The starting design is a nanobody with no settled way of sitting on its target, a DUF6508 domain-containing protein from Pseudomonas. The structures and binding effects described here all come from calculation rather than experiment.

The target sequence is: MSSTISNNDLSIILTAAPDFKRLKVAGSLDKAWRQTLWLFLHVLYQQGFVLSFDWQAEFAGKEKDLADVGALRVMSLEGVRKVLTAHVRMDRLCEGHLNSIAESGYLEQLVERLNVLRS

The starting nanobody sequence is: QVQLQESGGGLVQPGGSLRLSCAASGDVPSILIMGWYRQSPGKQRELVATIDVGGDTDHVYSVKGRFTISRENAKNAWYLQMNSLKPEDTGVYYCHARVLTGGESWGQGTQVTVSS

Co-folded model of the target and the binder:
Amino acid sequence: MSSTISNNDLSIILTAAPDFKRLKVAGSLDKAWRQTLWLFLHVLYQQGFVLSFDWQAEFAGKEKDLADVGALRVMSLEGVRKVLTAHVRMDRLCEGHLNSIAESGYLEQLVERLNVLRS
Amino acid sequence: QVQLQESGGGLVQPGGSLRLSCAASGDVPSILIMGWYRQSPGKQRELVATIDVGGDTDHVYSVKGRFTISRENAKNAWYLQMNSLKPEDTGVYYCHARVLTGGESWGQGTQVTVSS
Repeated sequence: MSSTISNNDLSIILTAAPDFKRLKVAGSLDKAWRQTLWLFLHVLYQQGFVLSFDWQAEFAGKEKDLADVGALRVMSLEGVRKVLTAHVRMDRLCEGHLNSIAESGYLEQLVERLNVLRS
Repeated sequence: QVQLQESGGGLVQPGGSLRLSCAASGDVPSILIMGWYRQSPGKQRELVATIDVGGDTDHVYSVKGRFTISRENAKNAWYLQMNSLKPEDTGVYYCHARVLTGGESWGQGTQVTVSS
């Protein structure tokens, strides 16, 4: 399917986003919290948000850009999709990666940028 | 529920090739991510490669360029093509599925031995 993502797709994704306020109460390894992250991942795949590209080549030597909160404030939808895709695909290779990004607050910032980008 | 059955393991000399197969049955449409893991003697089980519903693959560095994960939807089958095998690739290889609800299923494993 096309890589284009609609405002309706973004609304579905944002509705599935984790409740980050509850992360601090439940702890990082809470089973229910990991289930919430998995449901979010499922919706990302369902809506075609996860991009097909060589994320390892694109971010080689630029790993700090994958956690740069300042850059998110001006990042395009395509840019946010690439960064989030890189984290999703990295989590497939490194168990617990998305939990770590959620604990650092970076995942919340990604989701907030998507909310701003939805017109 | 998803059931997984691996096959294709065996003994091979260094530099050789093997193709592992994973047949899935049960609630196959619920599978979101398939993977191959391996467990070498005395080590923890480690990821080798993954493939998602869109067909995008990711391989760990130690096998990138030598191993290729793939799928054949018509047969509910997934494969791991292993080329340029090394003694350190020796281990039990497991097919793994993660489903829509976050649950996981594992196969019973197939032995791969790379020895001169």

Residues are numbered sequentially along each chain, without an antibody numbering scheme. Each trial makes a replacement in the nanobody and is compared with the running best, which at first is the starting design.

What does D52->N do in the binder's CDR2 loop? It gives a poorer predicted binder. The replacement removes a negative charge while keeping nearly the same shape. Neither version has a reliable placement on the target, so contacts cannot explain the difference.

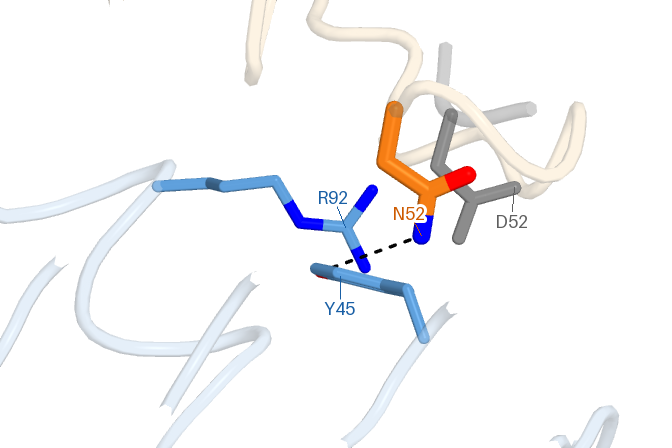
D52->N near target Y45 and R92, with the old side chain gray, the new one orange and target residues blue. The close-ups each come from a single predicted structure, whose polar contacts are dashed; the text goes by what most predictions agree on, which may be fewer bonds.

How does D52->E fare at the same position? Predicted binding is weaker. Glutamate keeps the charge and extends it by one carbon, but the complex remains too uncertain to show why that matters.

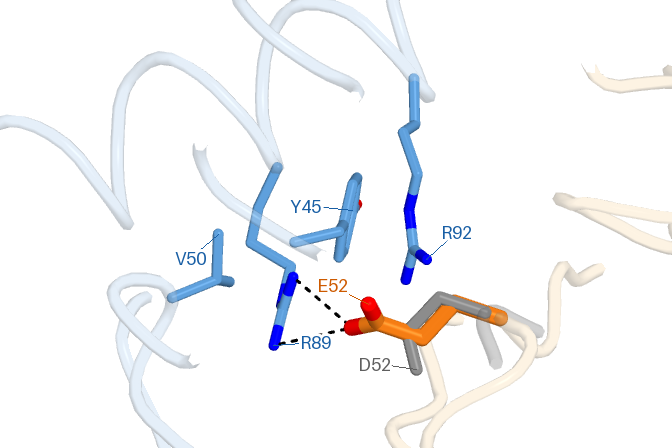
D52->E with target Y45, V50, R89 and R92.

What happens with T50->W, also in CDR2? The design is a poorer predicted binder. A small hydroxyl-bearing side chain gives way to a bulky aromatic one. With no dependable pose before or after, the cause stays open.

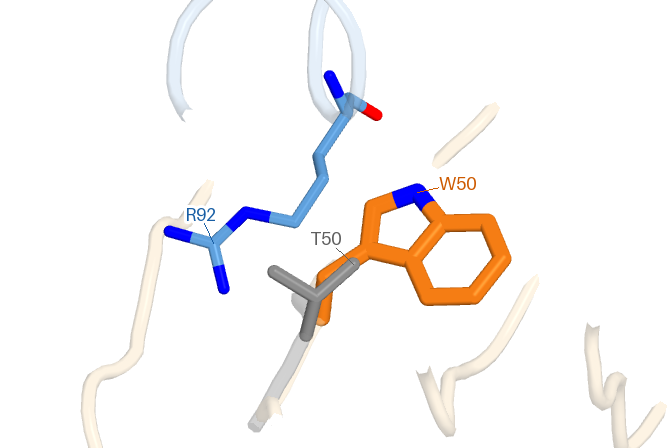
T50->W beside target R92.

What comes of D56->E, further along CDR2? Predicted binding weakens. The acidic side chain gains length and flexibility, but the nanobody still finds no definite position from which to read a reason.

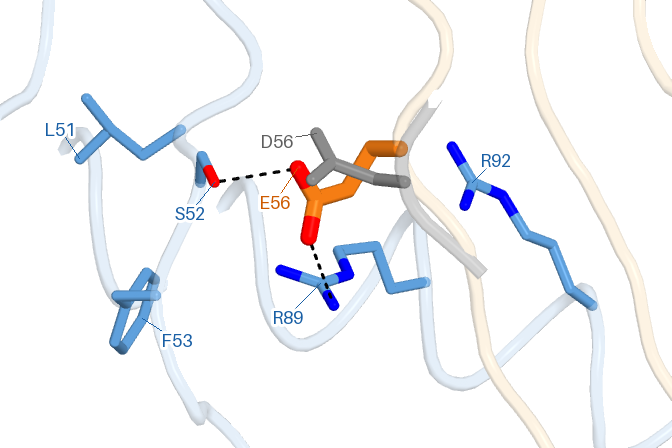
D56->E with target L51, S52, F53, R89 and R92.

What is the effect of R98->L in CDR3? This is a poorer predicted binder than the starting design, which remains the running best. A positive side chain becomes a hydrophobic one, and again there are no trustworthy contacts to compare.

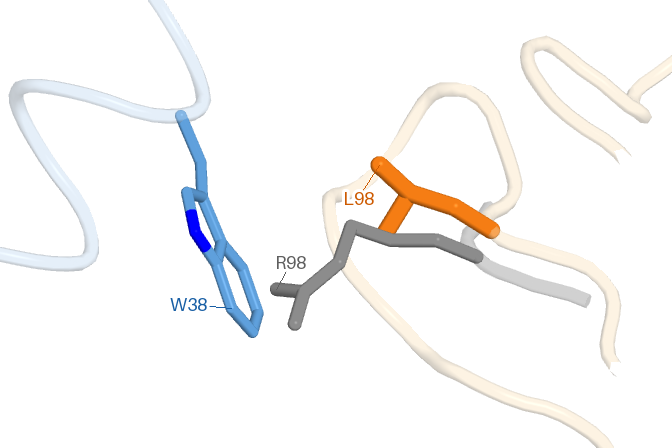
R98->L beside target W38.

How does L100->N change matters in CDR3? Predicted binding is stronger, and the nanobody now takes up a defined position. Binder N100 makes a backbone hydrogen bond with target W38 and rests against target H42, both in a helix. A polar amide may suit the neighboring histidine better than leucine does, or may help the loop adopt a fitting shape, though the uncertain earlier pose prevents a direct comparison. This design becomes the running best.

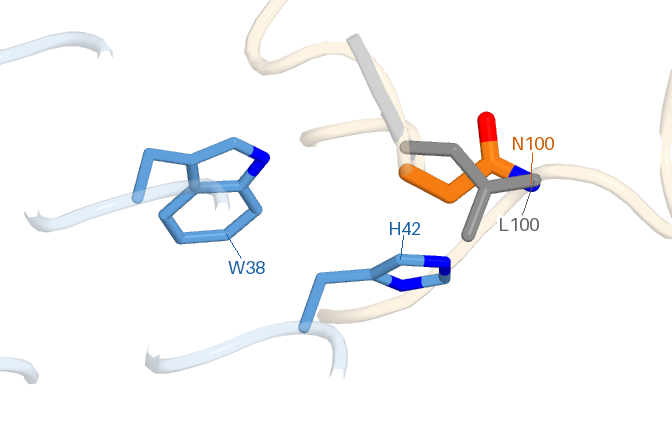
L100->N with target W38 and H42.

What does T101->N do next door? Predicted binding is about the same. Threonine and asparagine both make a backbone hydrogen bond with target Q35, which suggests that either small polar side chain can support this contact. The running best keeps T101.

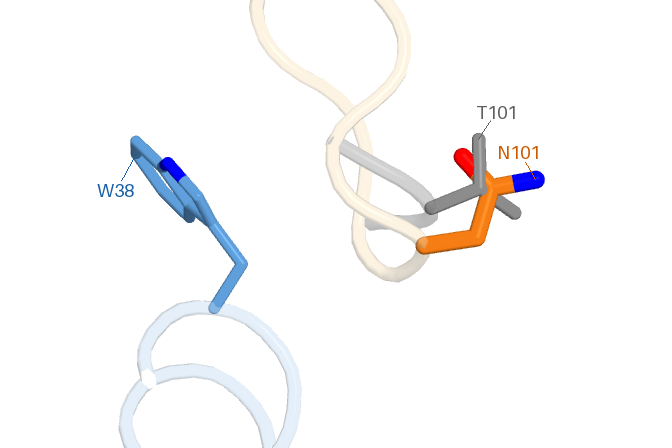
T101->N near target W38.

How does G102->N turn out, one step further along CDR3? It makes a poorer predicted binder. Binder G102 only grazes target W38, and with asparagine the pose becomes uncertain. Glycine has no side chain and allows unusual backbone angles, so the loop may need that space or freedom.

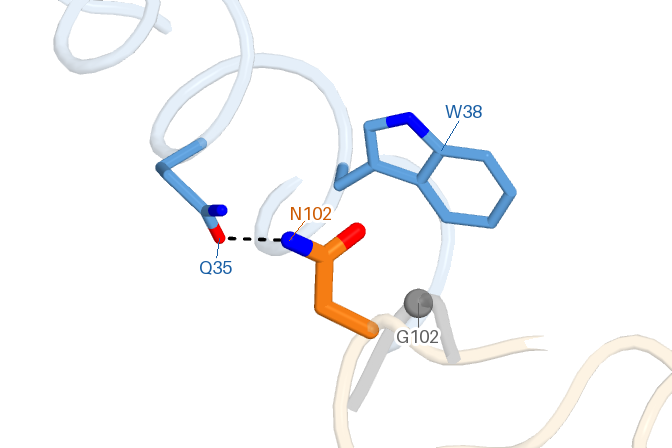
G102->N with target Q35 and W38.

What follows from T101->F? Predicted binding is weaker. Binder T101 has its backbone hydrogen bond with target Q35, whereas the phenylalanine version has no reliable placement. Since asparagine is tolerated here, the size or hydrophobicity of the ring is a plausible cause.

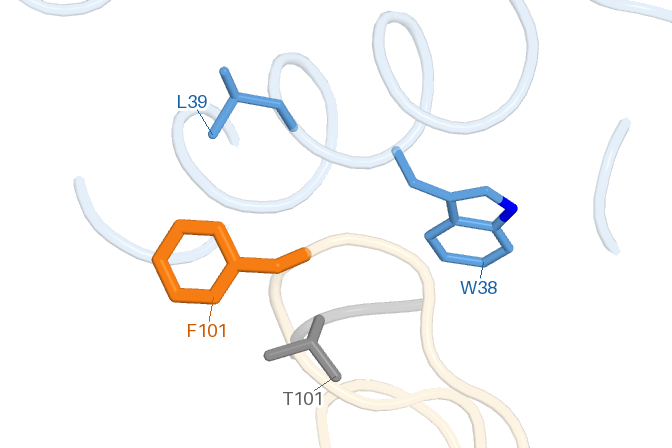
T101->F with target W38 and L39.

What does D58->E bring to CDR2? The result is a far better predicted binder. Binder D58 hydrogen-bonds to target W55, lies against R89 and L93, and forms salt bridges with R89 and R92. E58 gives up the R92 salt bridge but keeps the rest, and now also fits against W55 and R92. Elsewhere in the binder, D56 comes into contact with target R89, while T57 loses its backbone hydrogen bond to that arginine. The extra carbon seems to give a closer fit that outweighs the losses. E58 joins N100 in the running best.

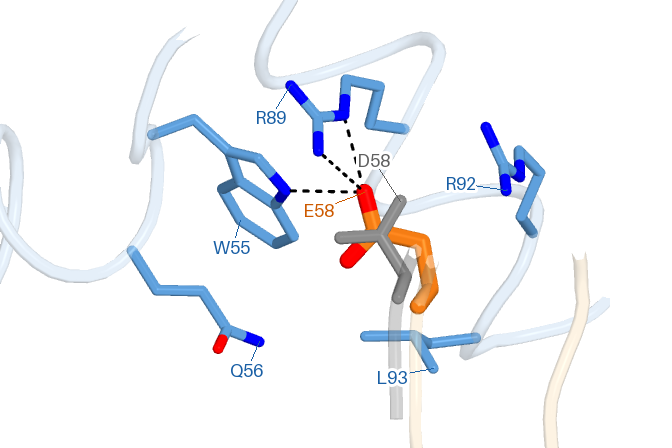
D58->E with target W55, Q56, R89, R92 and L93.

What happens when CDR1 receives L32->K? Predicted binding is much weaker. Binder L32 nestles against the aromatic rings of target W38 and Y45, and with lysine the nanobody loses its defined position. A charged group is probably costly on a surface that suits a hydrophobic side chain.

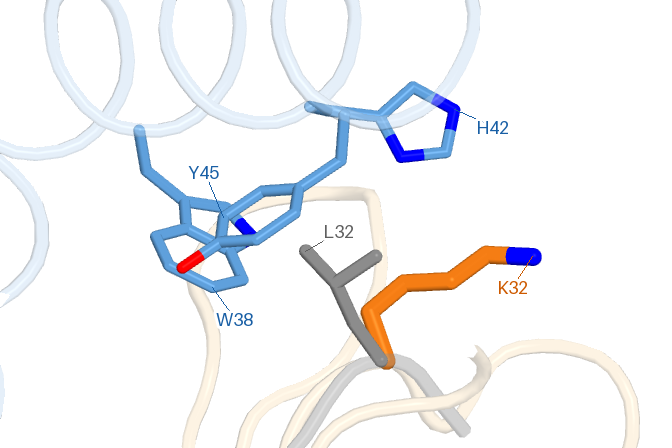
L32->K with target W38, H42 and Y45.

How does the opposite charge, L32->D, perform? It too yields a far poorer predicted binder. Binder D32 hydrogen-bonds to target H42 and lies against H42 and Y45, and binder I33 gains contact with Y45. However, leucine's contact with target W38 is gone. The new hydrogen bond apparently cannot repay the loss of hydrophobic cover and the cost of drawing a charge out of water.

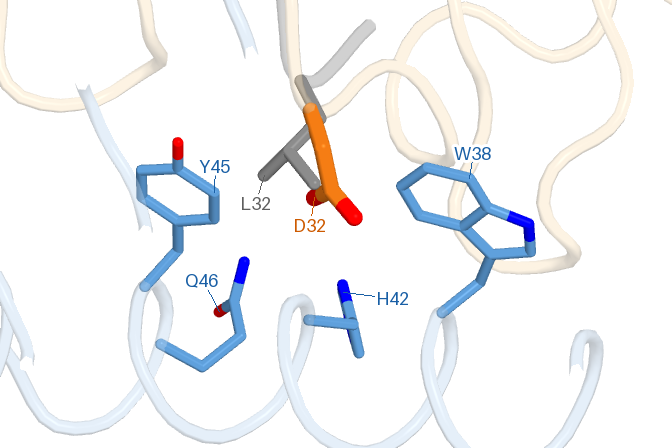
L32->D with target W38, H42, Y45 and Q46.

What does D52->N do now that the running best carries L100->N + D58->E? Predicted binding falls sharply. Binder D52 sits against target Y45 and R92 and forms a salt bridge with R92. Neutral asparagine cannot make that bridge, and the pose becomes unreliable, which suggests that the charge matters.

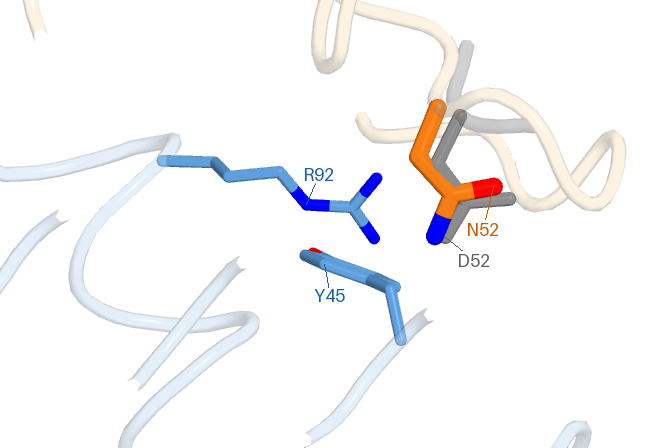
D52->N in the running best, with target Y45 and R92.

What is the result of E58->Q in CDR2? The design is a much poorer predicted binder. Binder E58 lies among target W55, R89, R92 and L93, with a hydrogen bond to W55 and a salt bridge to R89. Glutamine has the same reach without the charge, and no dependable pose remains. Taken with the aspartate result, this implies that both charge and length count.

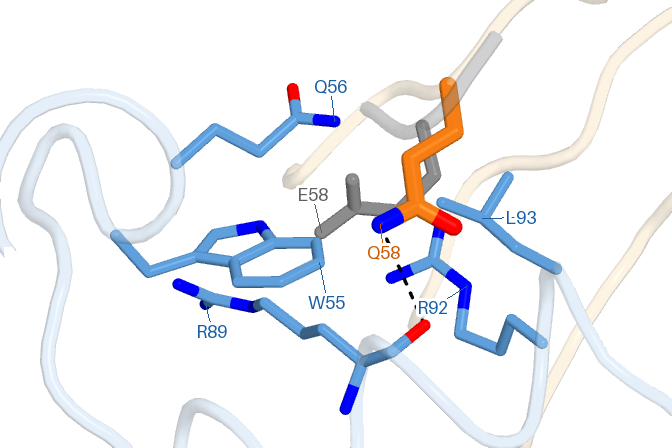
E58->Q with target W55, Q56, R89, R92 and L93.

How does G102->S fare in CDR3? Predicted binding is far weaker. Serine presses against target W38 where glycine only brushes it, but binder E58, in another loop, loses contact with target R92. Even a small side chain may shift how the nanobody sits.

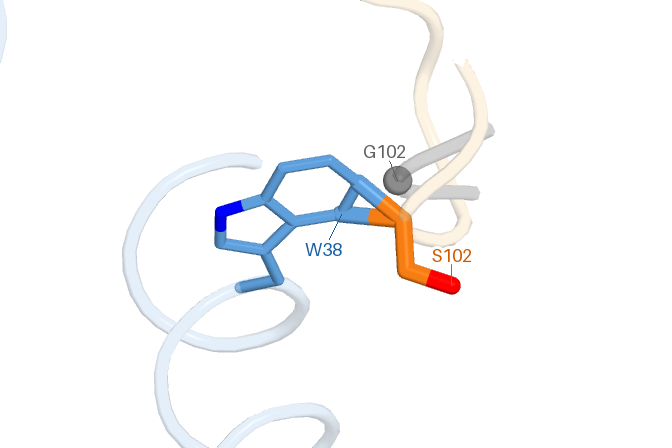
G102->S beside target W38.

What does D52->E do in the present running best? It produces a far poorer predicted binder. Aspartate has its salt bridge with target R92 and its contact with Y45, while glutamate leaves the placement uncertain. Charge alone is evidently not enough: the short side chain probably holds the acid at a suitable distance.

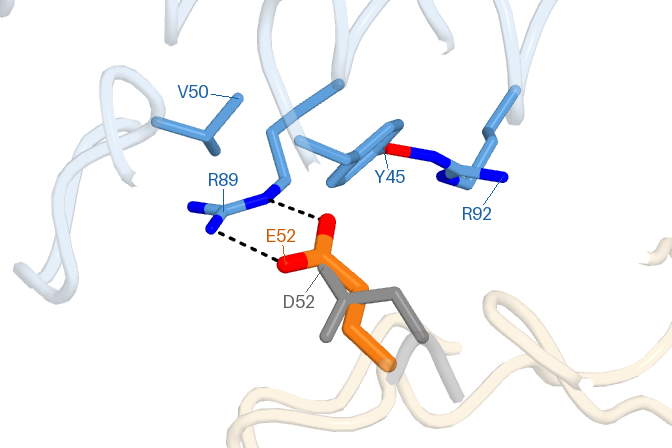
D52->E in the running best, with target Y45, V50, R89 and R92.

What comes of G102->I? Predicted binding is greatly weakened. Isoleucine goes beyond glycine's light touch to lie against target W38 and L39. Meanwhile binder L32 loses target W38 and Y45, and binder E58 loses target R92, so a local gain appears to disturb the wider interface. Asparagine, serine and isoleucine all do worse than glycine, consistent with a need for its small size or flexibility.

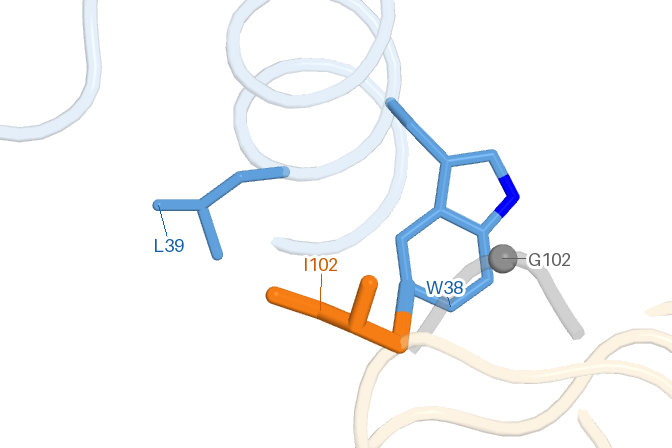
G102->I with target W38 and L39.

What about G54->I, in CDR2? This is a better predicted binder. Binder G54 has no consistent contact with the target, whereas isoleucine settles against target Y45. Binder D56 also gains a salt bridge with target R89, and binder T57 recovers its backbone hydrogen bond to R89. The hydrophobic side chain probably fills free space beside the tyrosine ring and steadies the loop. The running best takes on I54.

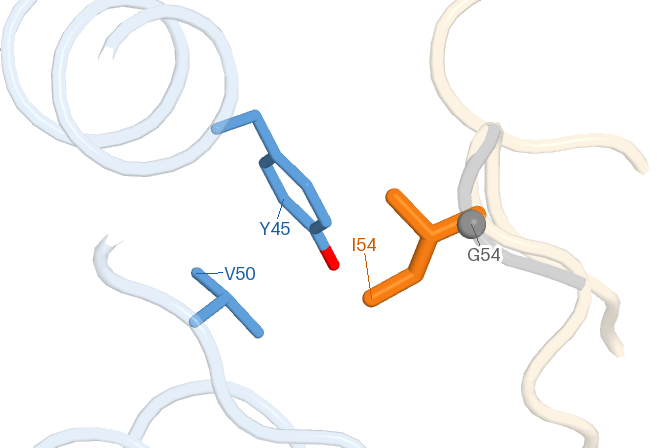
G54->I with target Y45 and V50.

How does T101->N fare with E58 and I54 in place? Predicted binding is essentially unchanged. The backbone hydrogen bond from binder T101 to target Q35 gives way to faint contacts with Q35, W38 and L39, and binder V99 and N100 lose their backbone hydrogen bonds with W38. The contacts do not explain why these losses cost so little. T101 stays.

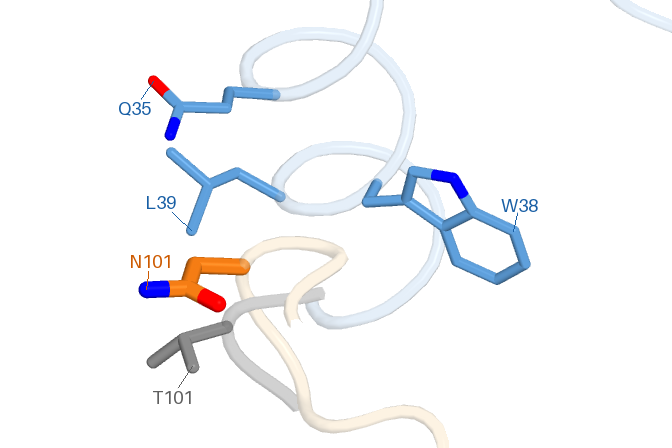
T101->N in the running best, with target Q35, W38 and L39.

The best design overall carries G54->I + D58->E + L100->N. It is a far better predicted binder than the starting design, and its interface is modelled with confidence.

Its sequence is: QVQLQESGGGLVQPGGSLRLSCAASGDVPSILIMGWYRQSPGKQRELVATIDVIGDTEHVYSVKGRFTISRENAKNAWYLQMNSLKPEDTGVYYCHARVNTGGESWGQGTQVTVSS

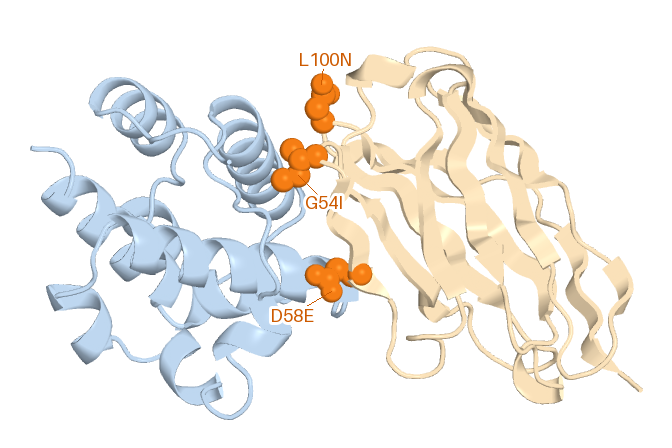
The whole final complex, with the target pale blue, the binder pale orange and the side chains that differ from the start as orange spheres.

The predictions favor a binder that covers a largely helical site with both charged and aromatic parts. Around target R89 and R92, they favor acidic side chains of particular lengths. Binder position 52 wants a short aspartate to pair with R92, while position 58 wants the longer glutamate to pair with R89 and fit against W55 and L93. Binder D56 adds a salt bridge to R89 and a hydrogen bond to target S52, and binder T50 hydrogen-bonds to R92. At the framework edge, binder L47 meets target L93 and binder K64 hydrogen-bonds to target Q56, though neither is tested by replacement.

Around target W38, H42 and Y45, the predictions favor hydrophobic cover, especially leucine at binder position 32 and isoleucine at 54, alongside I33 and V53. In CDR3, binder R98 lies against W38 and positions 99 to 101 make backbone hydrogen bonds with W38 and Q35. Here the preference is for asparagine at 100, a small polar residue at 101 and glycine at 102.

For strong predicted binding, avoid a charge at binder position 32, neutral amides at 52 or 58, a longer acid at 52, a bulky ring at 101 and added side chains at 102. A new contact appears to be worthwhile only when the rest of the interface can accommodate it.